# Substitutions in a nanobody against a Nocardia fibronectin type III domain-containing protein

Target sequence: MRERAVAALRVTVAVTGRDTAEITWSPAGDARVKFEYARIFLVPLGTDATRRYLELVDGRRTAAVLRLPALPDGDYAIEVDAYGSASWGDGRLDGRGRSAAFTLGDRG

Starting nanobody (VHH): QLQLVESGGGLVQAGGSMRLSCAASGTIDSFISGWHRQAPGKQRELVAKIILGSPSYDDSVKGRFTISRDNTKNTVYLQMNSLKVEDTAVYYCAAYDAPGGLTLYWGQGTQVTVSS

Predicted complex (target, then binder):
Amino acid sequence: MRERAVAALRVTVAVTGRDTAEITWSPAGDARVKFEYARIFLVPLGTDATRRYLELVDGRRTAAVLRLPALPDGDYAIEVDAYGSASWGDGRLDGRGRSAAFTLGDRG
Amino acid sequence: QLQLVESGGGLVQAGGSMRLSCAASGTIDSFISGWHRQAPGKQRELVAKIILGSPSYDDSVKGRFTISRDNTKNTVYLQMNSLKVEDTAVYYCAAYDAPGGLTLYWGQGTQVTVSS
């Protein structure tokens, strides 16, 4: 039996207009987990949501500013998958977190 | 699908230098790229990888080998200096698909032979 631990990440997002997301992420609690890279996804909420890949970032970073694609009005979240310094090609997920929901539209 | 083609291998004297190239059939700026090698009778081992311009190396090649990439040519390079006979191996380019997250692509390999 092998232990696998996926660290919870605290993820925040601030959206400016409809096209700019300022995103932060960090391990929840103790900051002992180190990551080599992270993938950032957009998650449509409340429907048949398939998360949409946005960006690959250096895992030593804890923040990114991204352009969002043109999106329908609705509720969304940002999800961050972070990967450790494990050997090449393992795809091992070492951290994951999702932001609070944010709304596009109706606030115009 | 991403396709990878290695070139640049061959015969070189110990102490010499060689540059390997890996041409990709698609955009590589969101991929994690690397070089592996397999010597006769040994398992394939990671030699170098590069993530968004941040390289890392196996200890056996640190200071002698340099991985780099040119996104405008969709090409990854391995510059090998101060070559030793123990560097003799088939060298494989690899890239890990970031957008899908789970697919590792391999080239066909290029032979590097270091003679004393």
């Amino acid at each position: 039996m092998r232990e696998r631990a996926v660290a919870a990440l605290r993820v925040t997002v601030a959206v400016t207009g409809r096209d700019t997301a300022e995103i932060t992420w960090s391990p929840a609690g103790d900051a002992r987990v180190k990551f080599e890279y992270a993938r950032i996804f957009l998650v449509p909420l409340g429907t048949d949501a398939t998360r949409r890949y946005l960006e690959l970032v250096d895992g030593r970073r804890t923040a990114a500013v991204l352009r969002l694609p043109a999106l329908p009005d609705g509720d969304y979240a940002i999800e961050v998958d972070a990967y450790g310094s494990a050997s090449w090609g393992d795809g091992r997920l070492d951290g994951r977190g999702r932001s609070a929901a944010f709304t596009l539209g109706d606030r115009g | 699908q991403l396709q990878l083609v290695e070139s640049g291998g061959g015969l070189v004297q110990a102490g010499g230098s060689m540059r390997l190239s890996c041409a990709a059939s698609g955009t590589i700026d969101s991929f994690i790229s690397g070089w592996h090698r397999q010597a006769p009778g040994k398992q394939r081992e990671l030699v170098a990888k590069i993530i968004l311009g941040s390289p890392s190396y196996d200890d056996s090649v640190k200071g002698r080998f340099t991985i780099s990439r040119d996104n405008t040519k969709n090409t990854v390079y391995l510059q090998m200096n101060s070559l030793k006979v123990e560097d003799t191996a088939v060298y494989y380019c690899a890239a890990y698909d970031a957008p899908g997250g789970l697919t590792l692509y391999w080239g066909q390999g290029t032979q590097v032979t270091v003679s004393s």

The site on this Nocardia protein combines strand residues E36, Y37, R39, F41, Y53, L56, V57, D58 and Y83 with loop residues G59, R60 and A86 to D90. Numbering runs sequentially along each chain and follows no antibody scheme.

All structures and outcomes here come from computation, not from measurement. Each design is made from, and compared with, the best one so far, called the template. The first template is the starting nanobody, which has no reliably predicted placement on the target. Substitutions are always in the binder.

## K49->V and S54->E

With K49->V and S54->E in CDR2, the design ranks worse. The pair removes a positive charge and adds a negative one, but neither version is placed reliably, so contacts cannot explain the result.

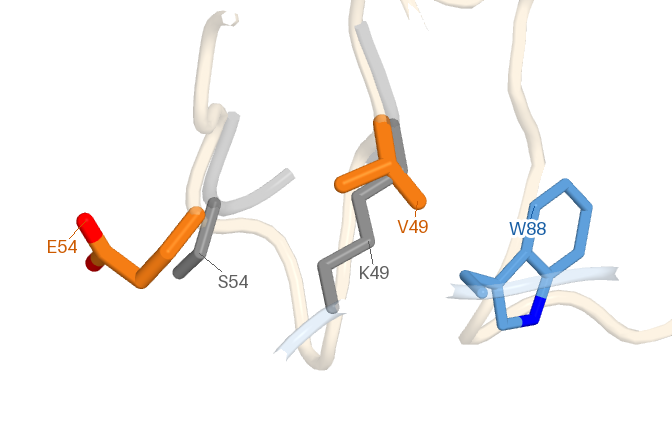
K49->V and S54->E near target W88, with the old binder laid onto the new pose, old side chains gray, new ones orange and target residues blue. Each close-up shows one of several predicted models, with close polar atoms joined by dashes; the discussion ignores those that don't recur across predictions.

## G34->Y and D97->K

G34->Y in CDR1 and D97->K in CDR3 give a poorer predicted binder. Adding a ring and reversing a charge leave the placement unresolved, and both substitutions are dropped.

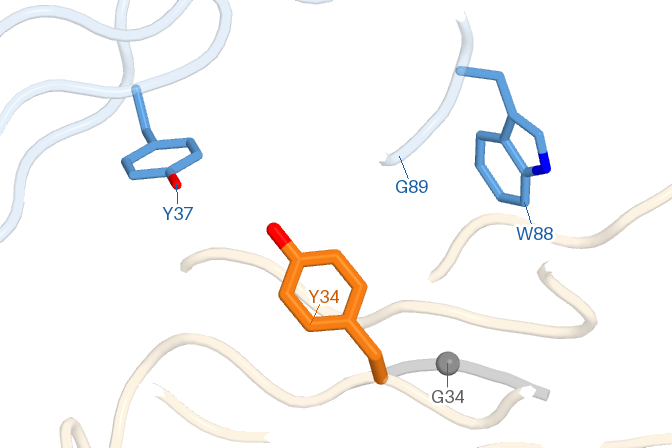
G34->Y with target Y37, W88 and G89.

## S54->W, Y96->N and G101->A

Computed binding goes down with S54->W in CDR2 plus Y96->N and G101->A in CDR3. One loop gains an aromatic side chain and the other loses one, with still no dependable interface to interpret.

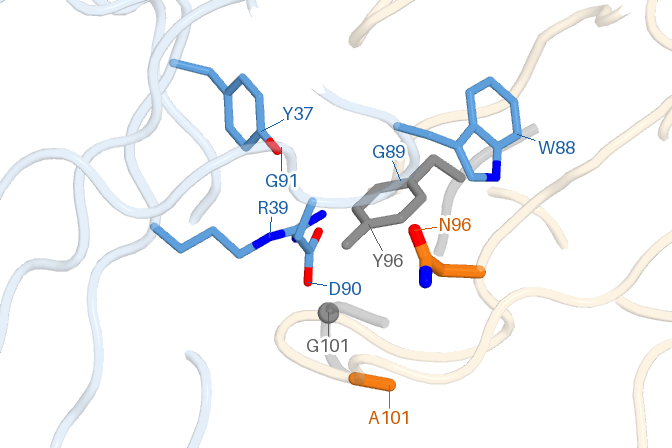
Y96->N and G101->A with target Y37, R39 and W88 to G91.

## S30->V, I51->R and Y96->F

The design with S30->V, I51->R and Y96->F, one in each CDR, ranks worse. Its position on the target is too uncertain to suggest a cause, and the starting nanobody remains the template.

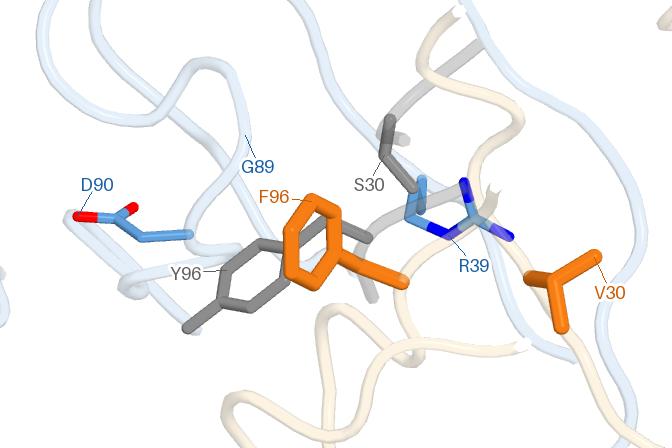
Y96->F and S30->V with target R39, G89 and D90, the old binder laid onto the new pose.

## Y96->L, A98->V and L104->T

Y96->L, A98->V and L104->T, all in CDR3, make a far better predicted binder, which becomes the template. A well-defined complex now appears. Binder L96 lies against target W88 and G89, while binder T104 both touches W88 and hydrogen-bonds to it. Binder V98 nestles among target R39, Y53 and L56, with a backbone hydrogen bond to R39.

Modest aliphatic side chains plausibly suit these largely nonpolar surfaces, and threonine offers a hydroxyl that leucine lacks. The substitutions arrive together, so none can take the credit alone.

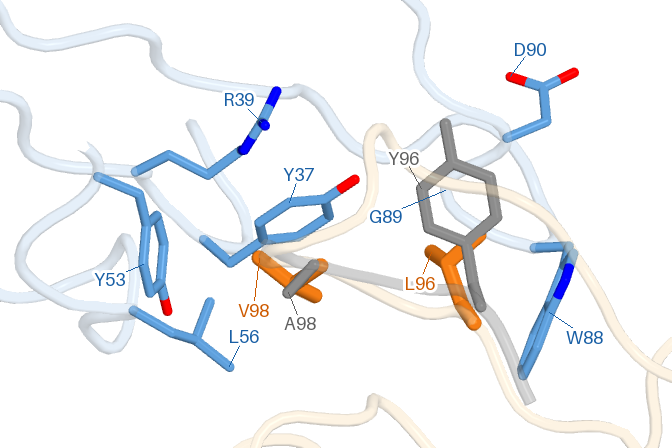
Y96->L and A98->V with target R39, Y53, L56, W88 and G89.

## S33->F, K49->D and L96->Y

Combining S33->F in CDR1, K49->D in CDR2 and the CDR3 reversion L96->Y ranks far worse. In the template, binder K49 forms a salt bridge with target E36, hydrogen-bonds to the S87 backbone and rests on W88. Binder L96 also meets W88, and S33 grazes it.

The new design has no reliable placement. Aspartate might repel target E36, and the added rings might crowd W88, but these effects cannot be separated.

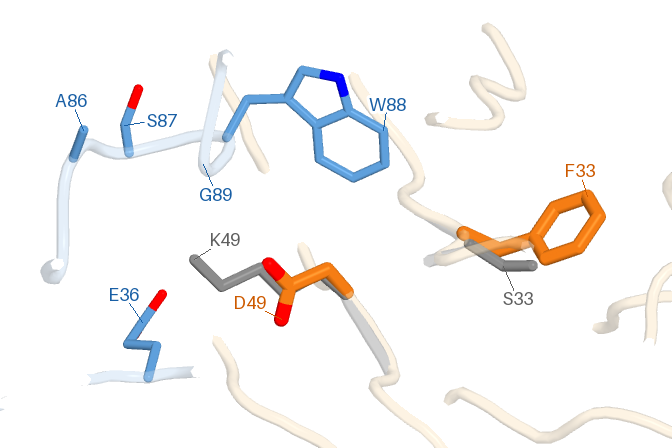
K49->D and S33->F with target E36, S87 and W88, the variant laid onto the template's pose.

## V98->M and L102->W

Computed binding drops sharply with V98->M and L102->W in CDR3. In the template, V98 fits against target R39, Y53 and L56, and binder L102 against target R39, Y83 and G91. Both replacements are larger and the complex becomes uncertain, which may reflect limited room around R39.

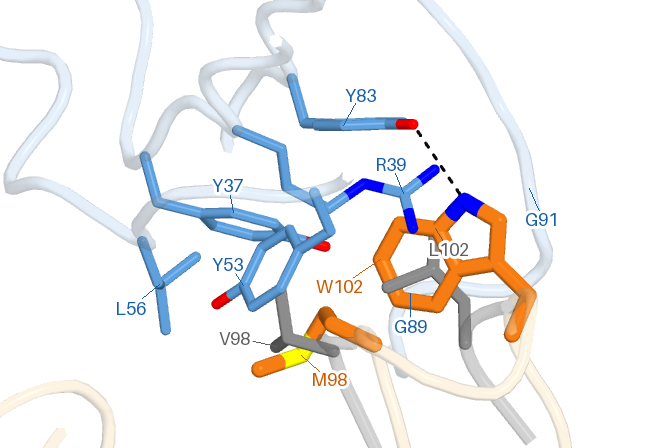
L102->W and V98->M with target R39, Y53, L56 and Y83.

## V98->D, P99->M and L102->F

V98->D, P99->M and L102->F yield a far poorer predicted binder. A charge replaces the valine beside target Y53 and L56, a flexible chain replaces the proline on Y53, and a ring replaces the leucine on target Y83. Any of these could upset the fit of CDR3, and no trustworthy pose remains to tell which.

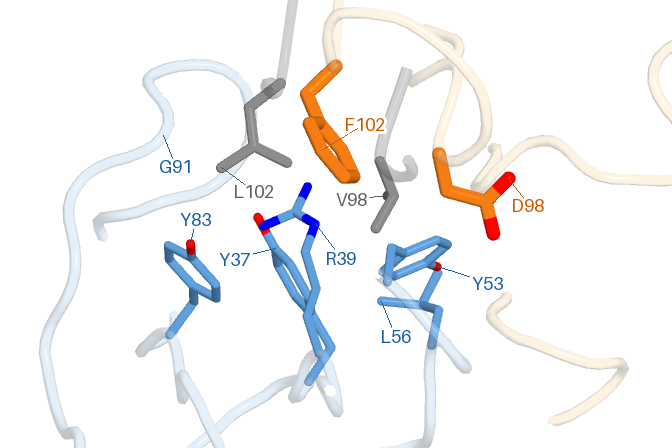
V98->D and L102->F with target R39, Y53, L56 and Y83.

## S33->A and S54->R

With S33->A in CDR1 and S54->R in CDR2, the design ranks better and becomes the template. Binder residue 33 only brushes target W88, before and after. Binder S54 hydrogen-bonds to target D58 and R60, whereas R54 forms a salt bridge with D58 and reaches the target E36 backbone with a hydrogen bond.

The arginine also lies against target R60, a like charge. Pairing with D58 may outweigh that repulsion, although a contribution from binder A33 cannot be excluded.

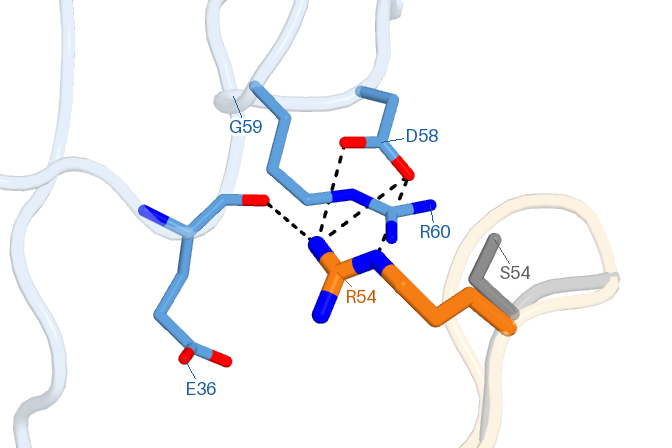
S54->R with target E36, D58, G59 and R60.

## S30->L, F31->Q and G101->D

Computed binding goes up with S30->L and F31->Q in CDR1 and G101->D in CDR3, and all are carried forward. Binder Q31 settles against target L56, where F31 has no steady contact. Binder positions 30 and 101 lose their faint touches on target L56 and R39, respectively.

Nearby, binder I32 gains contact with L56, and the backbone of binder G100 hydrogen-bonds to R39. Part of the benefit may therefore come from how the loops sit.

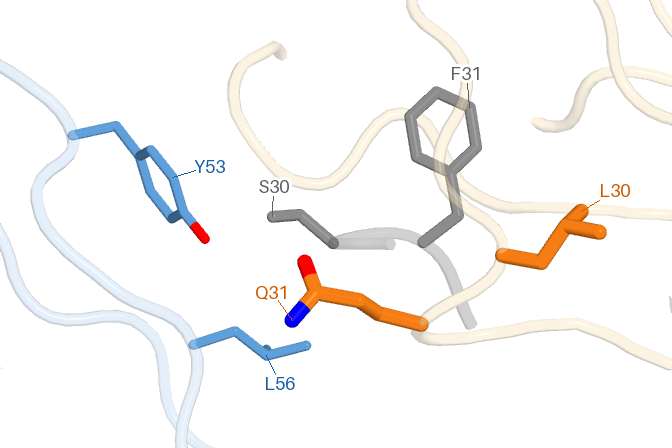
F31->Q and S30->L with target Y53 and L56.

## I51->Y, R54->A and V98->G

I51->Y and R54->A in CDR2, together with V98->G in CDR3, rank far worse. Binder Y51 keeps the isoleucine's contacts with target E36 and Y37, but A54 loses the salt bridge to target D58. Binder G98 retains the backbone hydrogen bond to target R39, with no side chain left to cover R39, Y53 and L56.

Binder H36 and A94 also leave target W88. New bonds from binder G100 and D101 to target R51 apparently fail to compensate, and D101 now sits near the like charge of target D81.

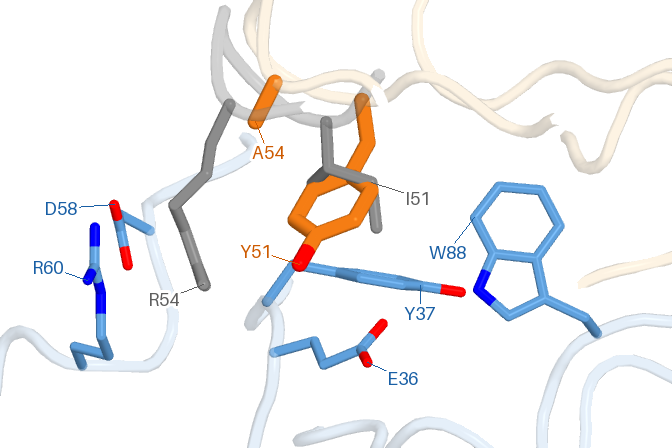
I51->Y and R54->A with target E36, Y37, D58 and R60.

## A94->M and L102->V

The CDR3 pair A94->M and L102->V makes a poorer predicted binder. Both positions keep their partners, with M94 adding target G89 and V102 adding target G91. Elsewhere, binder L96 shifts from target W88 and G89 to Y37, and binder Q31 leaves target L56. These losses may outweigh the new contacts that binder H36 and I51 make with W88.

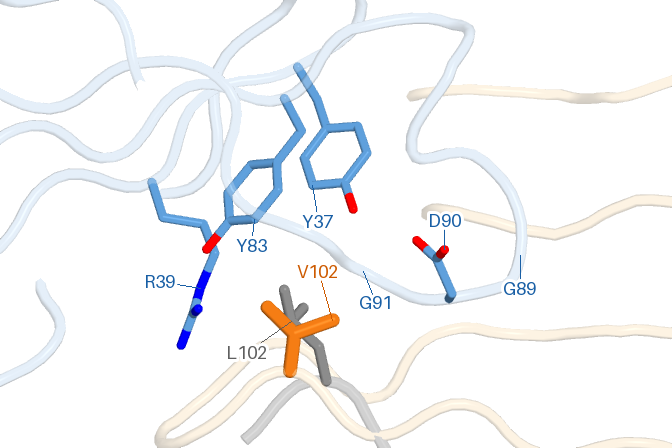
L102->V with target Y37, R39, Y83 and G91.

## I32->L and P99->L

Computed binding falls steeply with I32->L in CDR1 and P99->L in CDR3. Binder L32 still meets target Y37 and L56, and L99 still meets target Y53. However, binder T104 loses both its hydrogen bond and its packing with target W88, while binder I51 and L102 gain contacts. Proline may help hold CDR3 in shape, but the local contacts do not explain so large a drop.

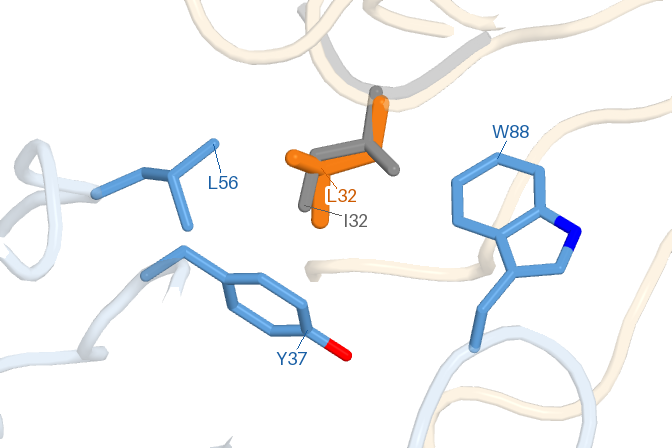
I32->L with target Y37, L56 and W88.

## G53->E and G100->N

G53->E in CDR2 and G100->N in CDR3 produce a better predicted binder, the new template. Binder position 53 has no lasting target contact in either form, and N100 keeps the glycine's backbone hydrogen bond to target R39. Replacing glycines could stiffen the loops, but the contacts themselves leave the gain unexplained.

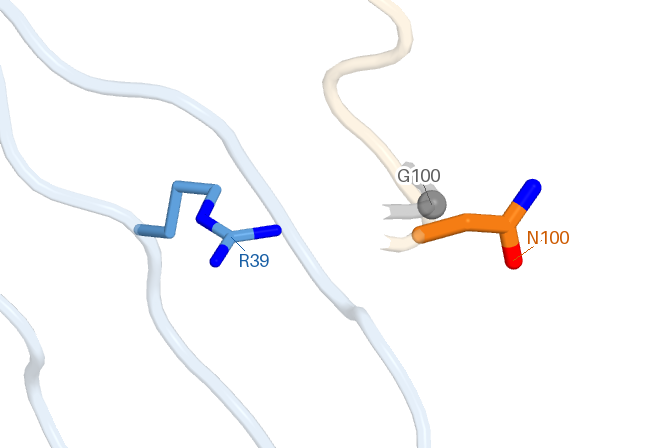
G100->N with target R39.

## R54->T and L96->R

The design carrying R54->T and L96->R ranks worse. Binder T54 only skims target D58 and R60, giving up the salt bridge and the hydrogen bond to the target E36 backbone. Binder R96 stays on target W88 and bonds to its backbone, but loses the leucine's contact with target D90 and forms no salt bridge there. The lost reach and charge at position 54 are a plausible cost, though not an isolated one.

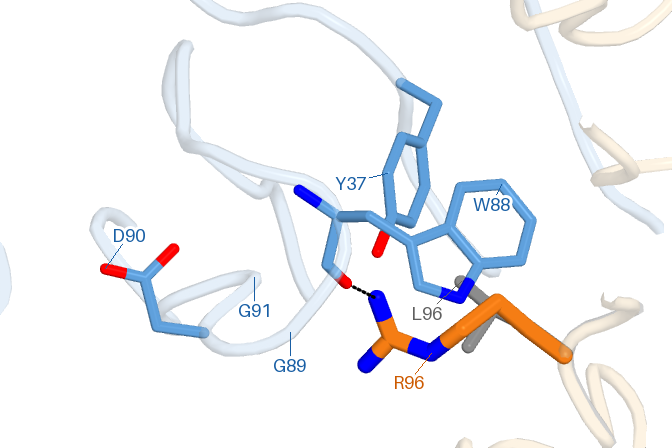
L96->R with target Y37, W88, G89 and D90.

## D29->P and L96->P

Computed binding goes down with D29->P in CDR1 and L96->P in CDR3. Binder position 29 has no steady partner either way, and P96 keeps target W88 but loses D90. Binder A94 leaves W88, and hydrogen bonds from binder K49 to target A86 and from binder V98 to target R39 disappear. Proline may bend CDR3 out of register, even as binder P99 and N100 find target F41 and R51, respectively.

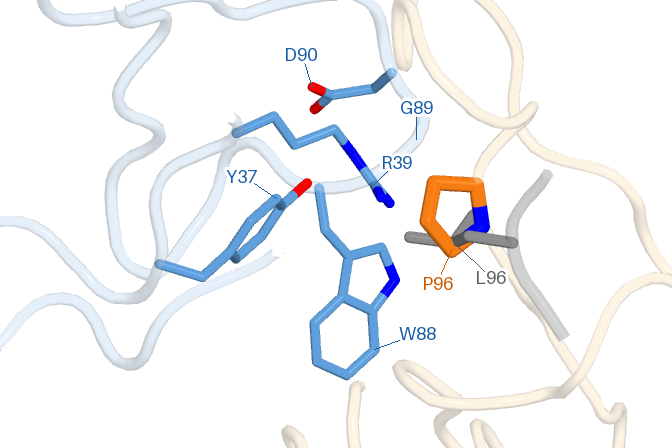
L96->P with target Y37, R39, W88 and D90.

## D29->S and T104->L

D29->S with the reversion T104->L is a poorer predicted binder. Binder position 29 again makes no steady contact. Binder L104 still touches target W88 but cannot supply the threonine's hydrogen bond, which suggests that the hydroxyl matters. Binder K49 also loses its bond to target A86 and L96 leaves target D90, while binder I32 gains W88.

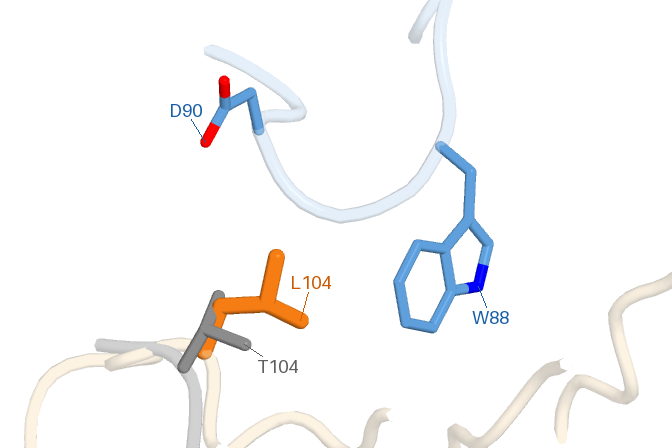
T104->L with target W88 and D90.

## Q31->D, P55->T and N100->S

With Q31->D, P55->T and N100->S, one in each CDR, the ranking is essentially unchanged and the template stays. Binder D31 still lies on target L56, position 55 still has no steady contact, and binder S100 keeps the backbone hydrogen bond to target R39. These positions seem to tolerate some variety.

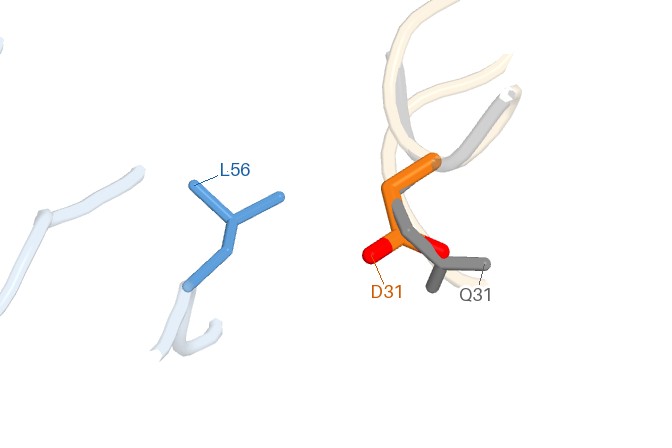
Q31->D with target L56.

## The final design and what the target wants

The best design overall is the template established by G53->E and G100->N. It also carries S30->L, F31->Q, S33->A, S54->R, Y96->L, A98->V, G101->D and L104->T. It ranks far better than the starting nanobody, and its interface is predicted with confidence.

Final sequence: QLQLVESGGGLVQAGGSMRLSCAASGTIDLQIAGWHRQAPGKQRELVAKIILERPSYDDSVKGRFTISRDNTKNTVYLQMNSLKVEDTAVYYCAALDVPNDLTTYWGQGTQVTVSS

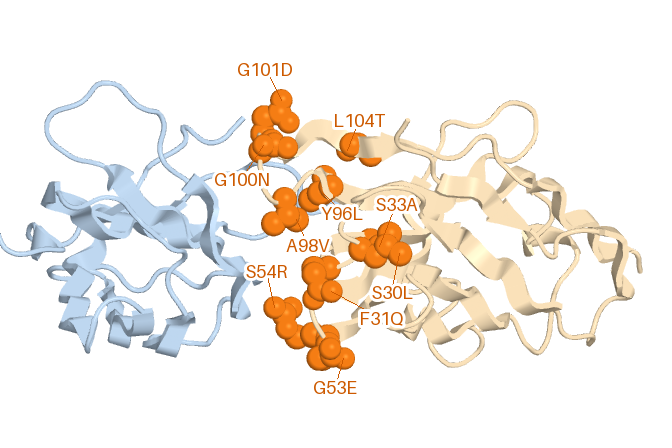
The whole final complex, with the target pale blue, the binder pale orange and side chains that differ from the start as orange spheres.

The predictions favor a binder that surrounds target W88, using framework H36 and L46 along with K49, A94, L96 and T104. Leucine is the preferred residue among those tried at 96, with a small side chain at 94 and a hydrogen-bonding threonine at 104. On the strands, compact nonpolar binder residues V98, P99 and L102 cover target Y37, R39, Y53, L56 and Y83, while the binder backbone at 98 and 100 bonds to R39. Binder Q31, I32, I51 and L52 extend the packing across target E36, Y37 and L56 to D58.

Long, positive side chains are favored at binder positions 49 and 54, opposite target E36 and D58. Binder positions 31 and 100 appear to accept more than one polar residue.

The predictions disfavor designs that remove those positive charges, put aromatic rings at 96 or 102, replace P99, or exchange V98 for glycine, aspartate or methionine. Every design changes several residues at once, so each of these preferences is an inference from combinations.